The target is an S-protein homolog from Ranunculaceae.

Target sequence: MGFGFSSNKIHGSKLTQLLLVAVMFLLWECSSVSGQRWISQIKTTVSVWNQLSENSTQHTGLYLHCKSADDDLGPHVLGVGQEFKWKFYVNIWETTLFWCYMAWIDTDGRQVQGSFDVYKAKRDYRKSGYHYCPRYVKRRGIYGNGPEPMFTWAPKE

Starting binder, a nanobody (both chains numbered sequentially, not by an antibody scheme): QVQLVESGGGLVQAGGSLRLSCAASGRTDGIAFTGWFRQAPGKEREFVAVVYWVGDSTDYAHSVKGRFTISRDNAKNTVYLQMNSLKPEDTAVYYCAVLQVPPPRSGKYYWGQGTQVTVSS

This is the structural model for those sequences.
């Protein structure tokens, strides 16, 4: 559980008011601008790209549905070369996590699907250039900034 | 649980047309896409066309582009495959399939029983 929730800003002599508001909002639907709640004041961006036709003339749509514990980002279909991106603050405990369900159909009719932790603060915050995490969906797997896939699709039966 | 019923197959002369229907019933919410596949005798099943419910985008196998059109009617929970300029090599059993994506992290594929399309020369 992170301190990613905010419903109020903190100003000047607001420390006293924060204490009063905190007592009244013990279920904590409030957010604050306190630097102690976020590991950085700069939002992290995750971007998922459909690159399923790389080295192929066939264009394949990518079904994508991403969620965190607190957010449902809704379903999307990406055409080849299209992206879906979102921004968020990483909590100070580094427990921020987004997972995405993905599905597409290969040229031979093989139905390909999987669910992947496309952003995981304990894995990604210090390794992915801090604030931008691209994820390239390719036929061999899902790639980040490195030459090897972060995830691979299930083996062919 | 989704039930799929294909219809519209039959015998047609080369150059002719057929329209296949795939009617979905049962729990039809959460369908991510509907696709058509075909299998000729002695061959592996191959992709034909797909329509995605989000955004209404479509895609086609190279061998059918320009001749086949996939479409959907949300009110009837039905997906159609309009097949024009049919060739003998289009002869196959045609199957529809859907990917239903219930929460949380995985979907399930459902297949119809298949409908025979035969194209005579």
């Amino acid at each position: 559980m992170g301190f990613g929730f905010s419903s109020n800003k903190i100003h000047g002599s607001k420390l006293t008011q924060l204490l009063l508001v905190a007592v009244m909002f013990l279920l904590w639907e409030c957010s604050s601008v306190s630097g102690q709640r976020w590991i950085s004041q700069i939002k992290t961006t995750v971007s998922v790209w459909n690159q399923l036709s790389e080295n192929s003339t066939q264009h394949t749509g990518l079904y994508l549905h991403c969620k965190s514990a607190d957010d449902d980002l809704g379903p999307h279909v990406l055409g080849v070369g299209q992206e879906f991106k979102w921004k968020f603050y990483v909590n100070i405990w580094e427990t921020t996590l987004f997972w995405c369900y993905m599905a597409w159909i290969d040229t031979d009719g093989r139905q390909v699907q999987g669910s992947f932790d496309v952003y995981k603060a304990k894995r990604d915050y210090r390794k992915s250039g801090y604030h931008y995490c691209p994820r390239y969906v390719k036929r061999r797997g899902i790639y980040g900034n490195g030459p090897e896939p972060m995830f691979t699709w299930a083996p062919k039966e | 649980q989704v039930q799929l019923v294909e219809s519209g197959g039959g015998l047609v002369q080369a150059g002719g047309s057929l329209r296949l229907s795939c009617a979905a019933s049962g729990r039809t919410d959460g369908i991510a896409f509907t696709g058509w596949f075909r299998q000729a005798p002695g061959k592996e099943r191959e992709f034909v066309a797909v329509v995605y419910w989000v955004g209404d985008s479509t895609d086609y196998a190279h061998s059918v582009k320009g001749r086949f059109t996939i479409s959907r009617d949300n009110a009837k929970n039905t997906v159609y495959l309009q097949m024009n300029s049919l060739k003998p090599e289009d002869t196959a059993v045609y199957y529809c399939a859907v990917l239903q994506v219930p929460p949380p992290r995985s979907g399930k594929y459902y297949w119809g029983q298949g409908t025979q399309v035969t194209v005579s020369s």

Nothing here comes from an experiment: every structure and every effect on binding is a model's prediction.

Step 1 is L99I, in the binder's CDR3. The starting design, which serves as the reference, has no reliable pose, so L99 has no known contacts. With L99I, predicted binding weakens. Moving the side chain's branch closer to the backbone leaves the pose uncertain, and there are no contacts to explain the drop.

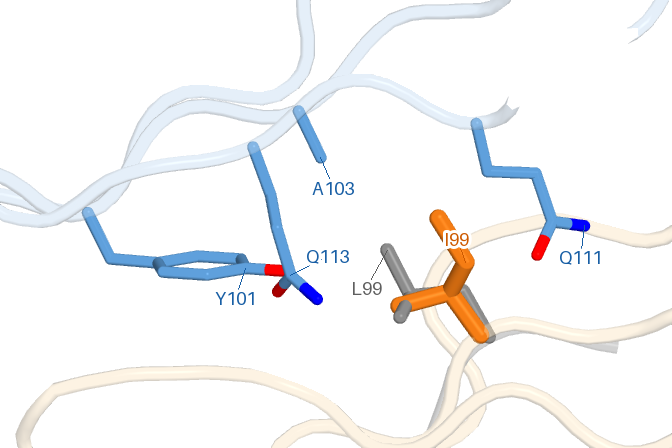
L99I near target Y101, A103, Q111 and Q113, with the old side chain in gray, the new one in orange and target residues in blue. Throughout, dashed lines are the polar contacts of just the one model drawn; the text counts only contacts that most of the models share.

Step 2, Y52T, swaps a CDR2 tyrosine with no established partners for a small polar residue. I'd call Y52T a predicted loser for binding the target. The binder still does not settle, so any cost of losing the ring cannot be traced to a contact.

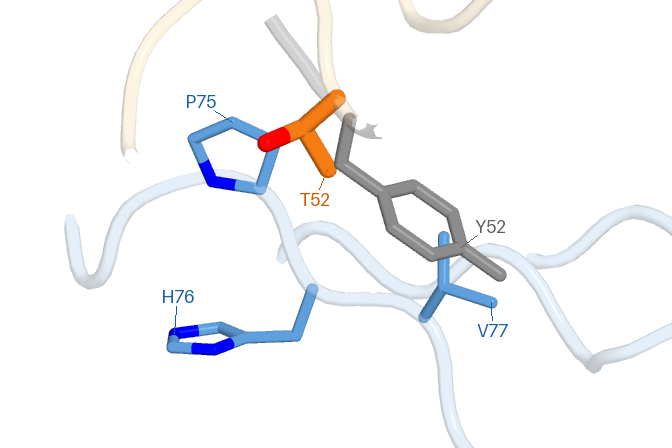
Y52T near target P75, H76 and V77, with the old binder laid onto the new pose.

Step 3 is F33R+P104Y, in CDR1 and CDR3, where neither original residue can be placed against the target. Our model estimates that the pair diminishes binding. No dependable pose emerges, and the effects of the new charge and the lost proline cannot be separated.

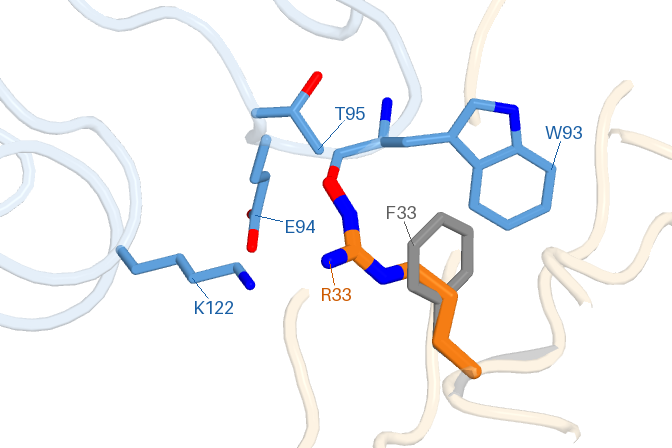
F33R near target W93, E94, T95 and K122, with the old binder laid onto the new pose.

Step 4, L99W+R105Y, puts aromatics at two CDR3 positions whose contacts are undefined. With L99W+R105Y, modelled binding weakens. The extra ring surface fails to anchor the binder, and either mutation could be responsible.

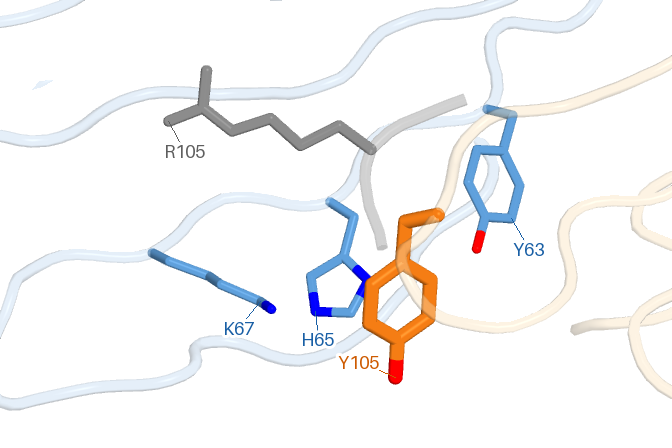
R105Y near target Y63, H65 and K67, with the old binder laid onto the new pose.

Step 5, A32F, enlarges a CDR1 alanine that has no assigned partner. I'd expect A32F to be a loser for binding the target. The pose remains unresolved and offers no explanation. The starting design is still the reference.

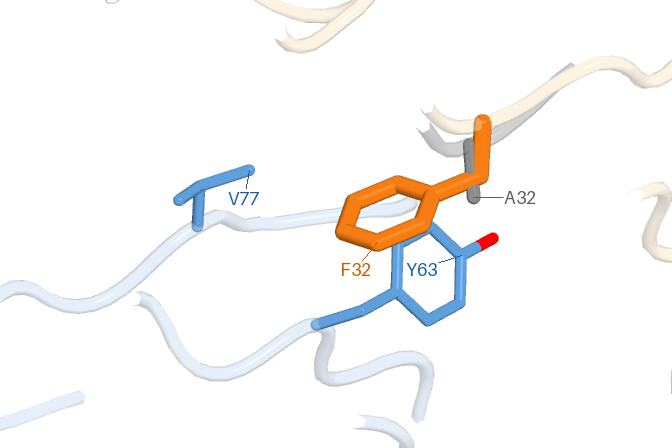
A32F near target Y63 and V77.

Step 6, S57Y, replaces a CDR2 serine, likewise without known contacts. Our model estimates that S57Y boosts binding. A defined pose appears, with Y57 lying against target G61, V77 and G79. Glycines leave the backbone exposed, so a flat ring can probably rest there in a way that serine is too small to match. S57Y joins the reference.

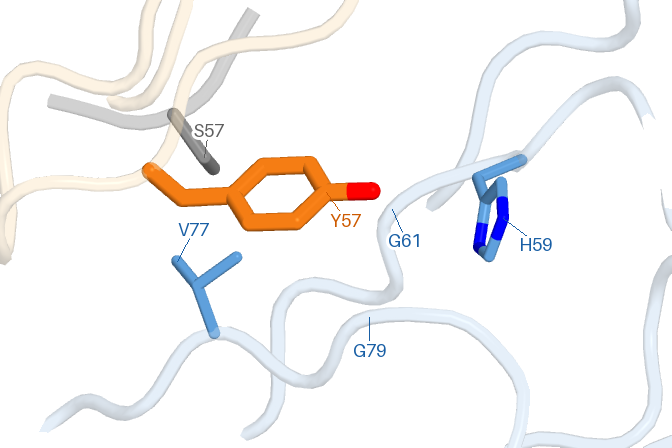
S57Y with target H59, G61, V77 and G79.

Step 7 is Y52M. In the reference, binder Y52 hydrogen-bonds to the backbone of target G61 and rests on G61 and V77. With Y52M, predicted binding weakens sharply. The pose is no longer reliable. Methionine is hydrophobic but has neither a rigid ring nor a hydroxyl, and this patch may need both.

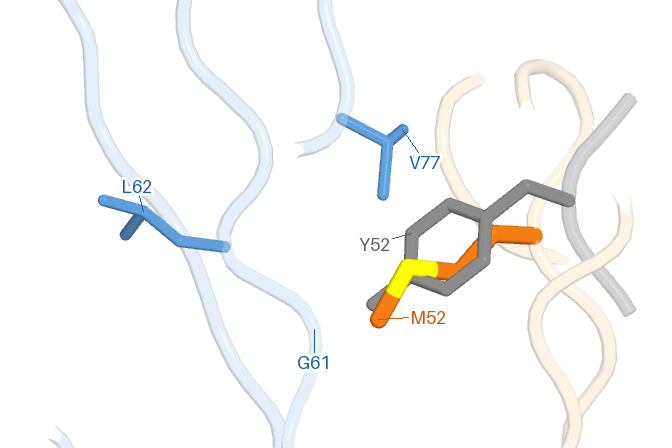
Y52M near target G61, L62 and V77.

Step 8, A97F, changes an alanine at the base of CDR3 that makes no consistent contact with the target. I'd call A97F neutral for predicted binding. F97 reaches target I105, but binder F33 already covers that residue, so another ring may add little. The reference keeps alanine.

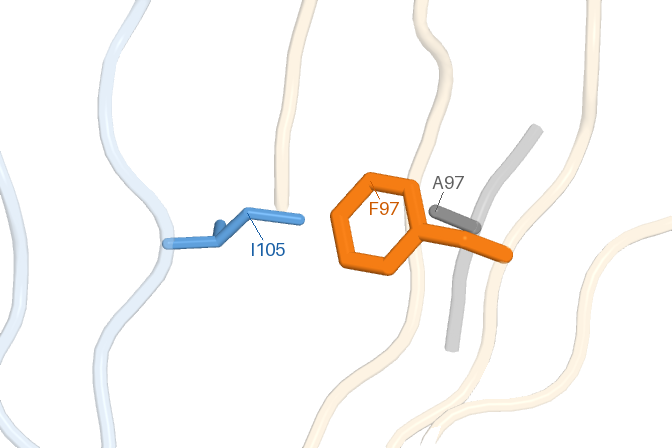
A97F with target I105.

Step 9 is Y52K+Y57W. Both CDR2 tyrosines sit on target G61 and V77, with Y52 also bonding to the G61 backbone and Y57 extending to G79. Our model estimates that the pair greatly diminishes binding. The binder loses its defined placement. Removing Y52 could be enough, given step 7, so this says little about tryptophan at 57.

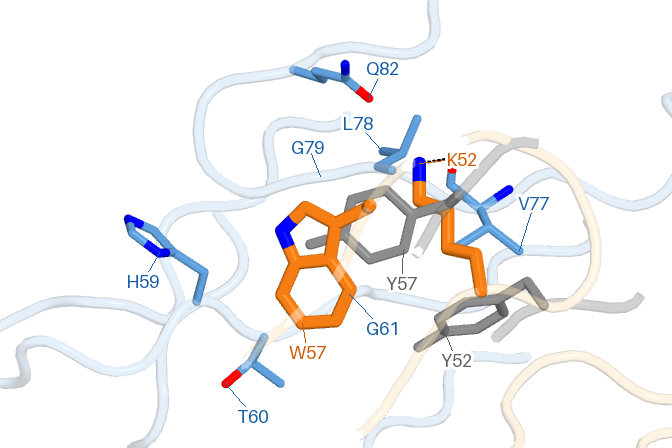
Y52K+Y57W near target H59, G61, V77 and G79.

Step 10, F33Y, adds a hydroxyl to the CDR1 ring that rests on target I105. With F33Y, computed binding improves greatly. Y33 keeps I105 and now both touches and hydrogen-bonds to target Q111. Binder F37 also meets Q111, while binder Y109 forms hydrogen bonds to the Q111 backbone and to target Q113. Tyrosine seems to suit a spot where a hydrophobic side chain adjoins a polar one, and its bond may help seat the neighboring residues. F33Y is carried forward.

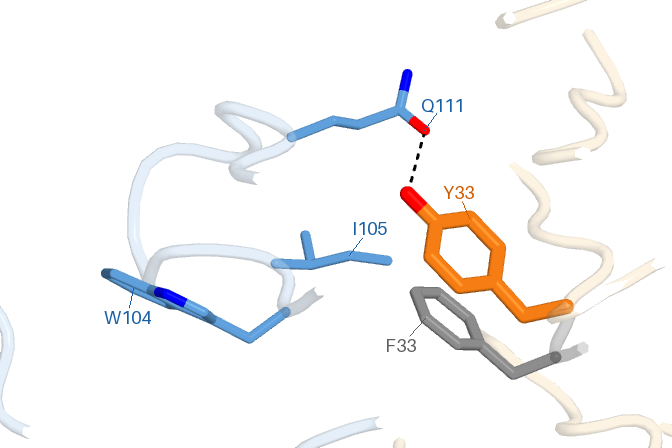
F33Y with target W104, I105 and Q111.

Step 11 is G107L, at a CDR3 glycine whose backbone hydrogen-bonds to target Q113. I'd call G107L a heavy loser for predicted binding. No trustworthy pose remains. Leucine may crowd the target's strand or prevent a loop shape that glycine allows.

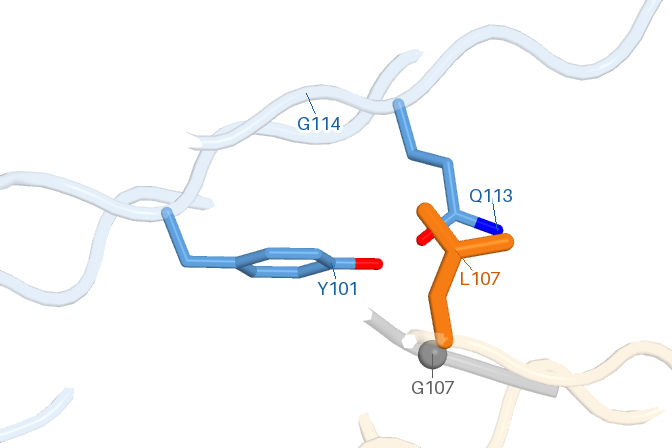
G107L near target Y101, Q113 and G114, with the variant laid onto the earlier design's pose.

Step 12, Y33L, replaces the binder tyrosine that lies on target I105 and Q111 and hydrogen-bonds to the latter. Our model estimates that Y33L strongly diminishes binding. Leucine still touches I105 but not Q111, and the contacts that binder F37 and Y109 gained in step 10 disappear. Hydrophobic contact alone apparently cannot hold this part of the interface together.

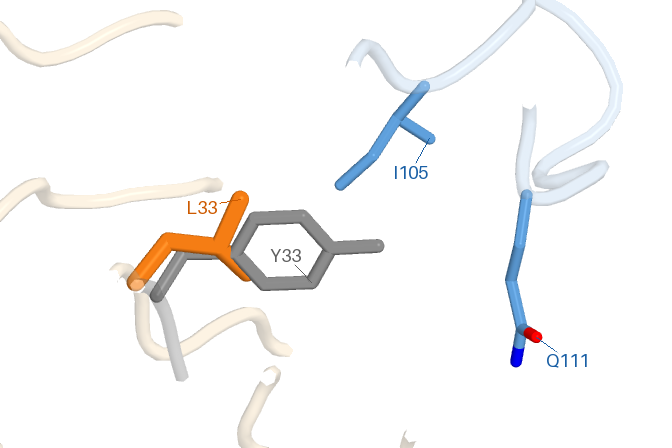
Y33L with target I105 and Q111.

Step 13 is Y33N+Y57R. Binder Y33 spans target I105 and Q111, while Y57 covers target G61, V77 and G79 and here bonds to the G61 backbone. With Y33N+Y57R, predicted binding falls steeply. The pose becomes uncertain. Both replacements can form hydrogen bonds, which suggests that the rings matter too, though the loss cannot be assigned to either position.

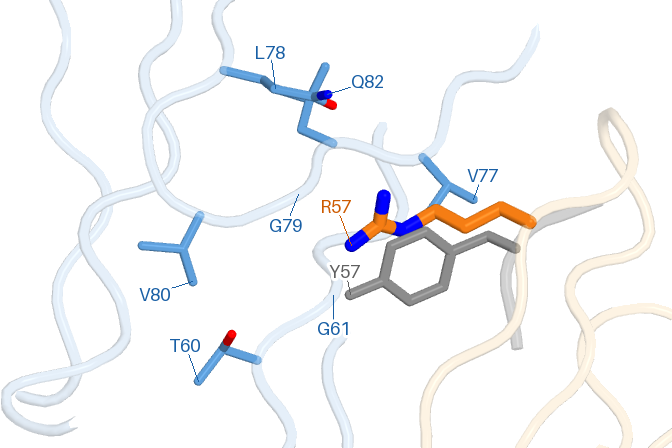
Y57R near target T60, G61, V77 and G79.

Step 14 is D56G+P103D, in CDR2 and CDR3, where neither old residue touches the target consistently. I'd call D56G+P103D a predicted winner for binding the target. G56 stays out of contact and D103 only grazes target K67, but CDR3's contacts rearrange. Binder L99 gains target Y101, and binder P104 gains target H65 and K67. Binder F37 leaves target G109, binder R105 leaves target S115, and binder G107 loses its backbone bond to target Q113. Added loop freedom may allow a better fit, but neither mutation can be credited alone. Both enter the reference.

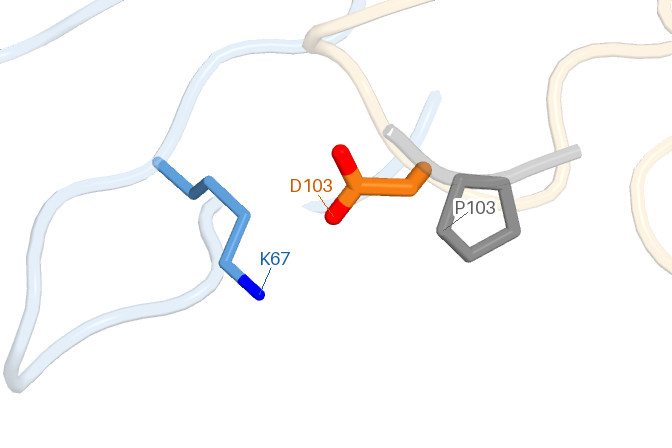
P103D with target K67.

Step 15 is Y33R, again replacing the binder ring that rests on target I105 and bonds to Q111. Our model estimates that Y33R greatly diminishes binding. The pose shifts, and R33 lands on target W93. Binder Y52 loses its bond to the target G61 backbone, and binder V101 comes off target Y63. A flexible, charged chain is probably a poor substitute for a ring beside I105, and the disruption reaches the other loops.

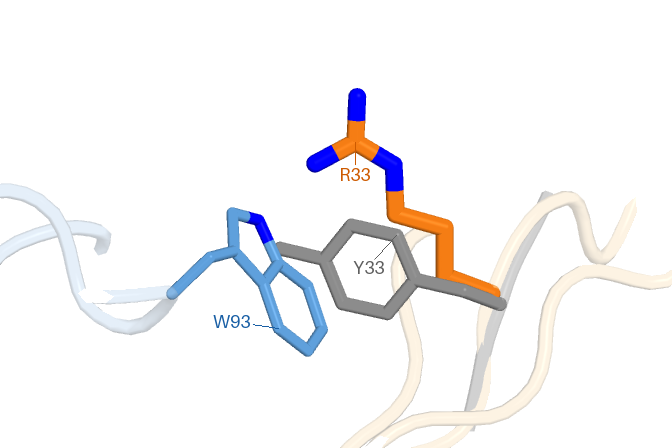
Y33R with target W93, with the old binder laid onto the new pose.

Step 16 is G107K, at a CDR3 glycine that now just brushes target Y101. With G107K, modelled binding weakens. Yet K107 lies against target Y101 and Q113, binder Y52 gains contact with target G61, and binder D103 forms a salt bridge with target K67. These additions do not explain the decline. Together with G107L, it suggests that a long side chain here costs more in loop fit than its contacts return.

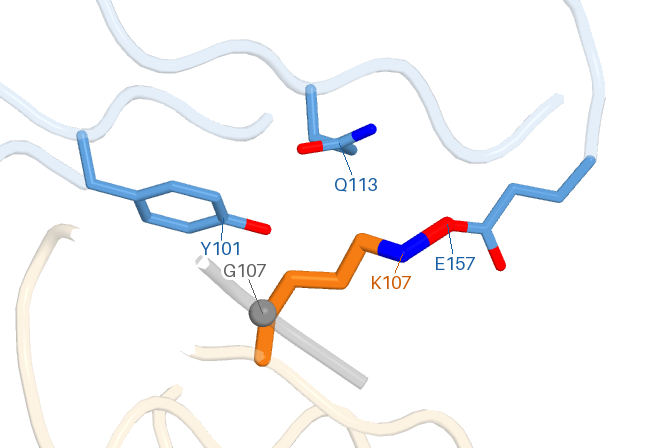
G107K with target Y101, Q113 and E157.

Step 17, D103Q, removes the charge from the CDR3 residue that lightly touches target K67. I'd expect D103Q to be neutral for binding the target. Q103 has no stable partner, and contacts are traded elsewhere. Binder Y33 regains packing against target Q111, binder F37 returns to target G109, and the binder G107 backbone bonds to target Q113 again. Meanwhile binder L99 leaves target Y101, binder V101 leaves target Y63, and binder P104 loses its backbone bond to target S115. A negative charge at 103 therefore looks dispensable. The reference keeps D103.

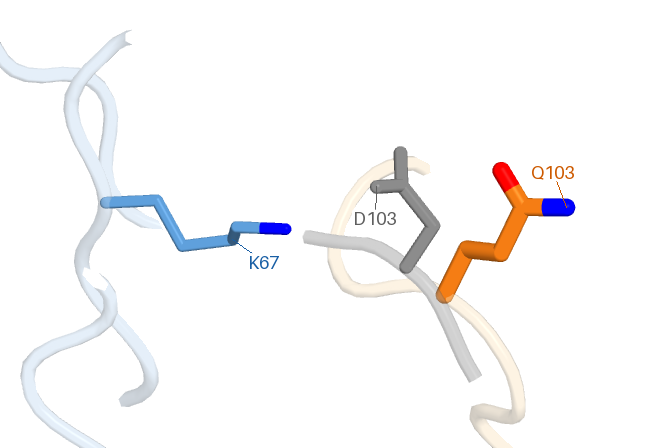
D103Q near target K67.

Step 18 is L99P+Y109F, both in CDR3. Binder L99 rests on target Y101, and binder Y109 on target Q111 and Q113. Our model estimates that the pair severely diminishes binding. The binder no longer has a dependable pose. Proline may distort the loop, and phenylalanine lacks a hydroxyl for this polar patch, but their effects are not separated.

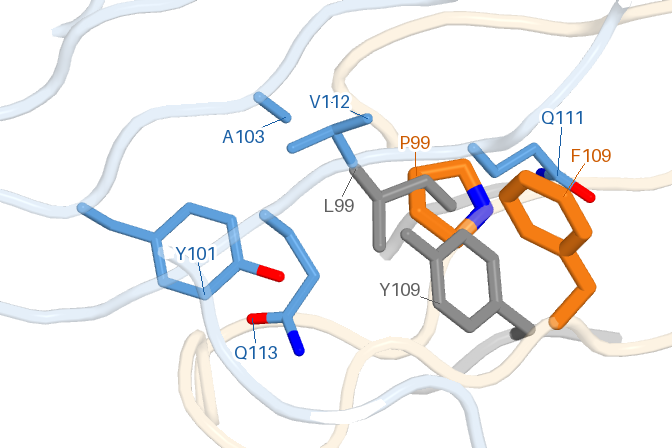
L99P+Y109F near target Y101, Q111 and Q113, with the variant laid onto the earlier design's pose.

The best design is the reference from step 14, carrying F33Y+D56G+S57Y+P103D. It has a confidently modelled interface and is predicted to bind far better than the start.

Final sequence: QVQLVESGGGLVQAGGSLRLSCAASGRTDGIAYTGWFRQAPGKEREFVAVVYWVGGYTDYAHSVKGRFTISRDNAKNTVYLQMNSLKPEDTAVYYCAVLQVPDPRSGKYYWGQGTQVTVSS

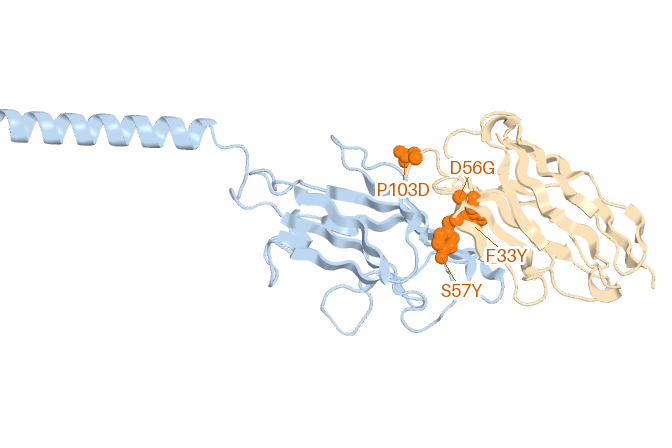
The whole final complex, with the target in pale blue, the binder in pale orange and the side chains that differ from the start as orange spheres.

Against this target, the predictions favor tyrosines that combine a flat packing surface with a hydrogen bond. Binder Y33 is the clearest case, covering target I105 while bonding to Q111, and phenylalanine, leucine and arginine all fall well short. Binder F47 and V50 add hydrophobic contact with I105, while F37 and Y109 rest on Q111, with Y109 also reaching Q113. In CDR2, binder Y52 and Y57 share target V77 and bond to the backbone of target G61 and H59, respectively. Binder V54 meets target P75, and binder A32 and Y52 touch target Y63.

Across the target's strands, the favored CDR3 places hydrophobic L99 and V101 on target Y101, with V101 also on Y63. Binder P104 rests on target H65 and K67 and bonds through its backbone to S115. Binder R105 lies on target W99 and forms a salt bridge with D117, although neither P104 nor R105 is tested alone. Binder position 103 accepts aspartate or glutamine, and a ring at 97 brings no clear gain.

The predictions argue against replacing the tyrosines at binder positions 33, 52 and 57, putting a long side chain at 107, or making L99P and Y109F together. They also caution against judging a mutation by its new contacts alone, since a design can gain several and still be expected to bind less well.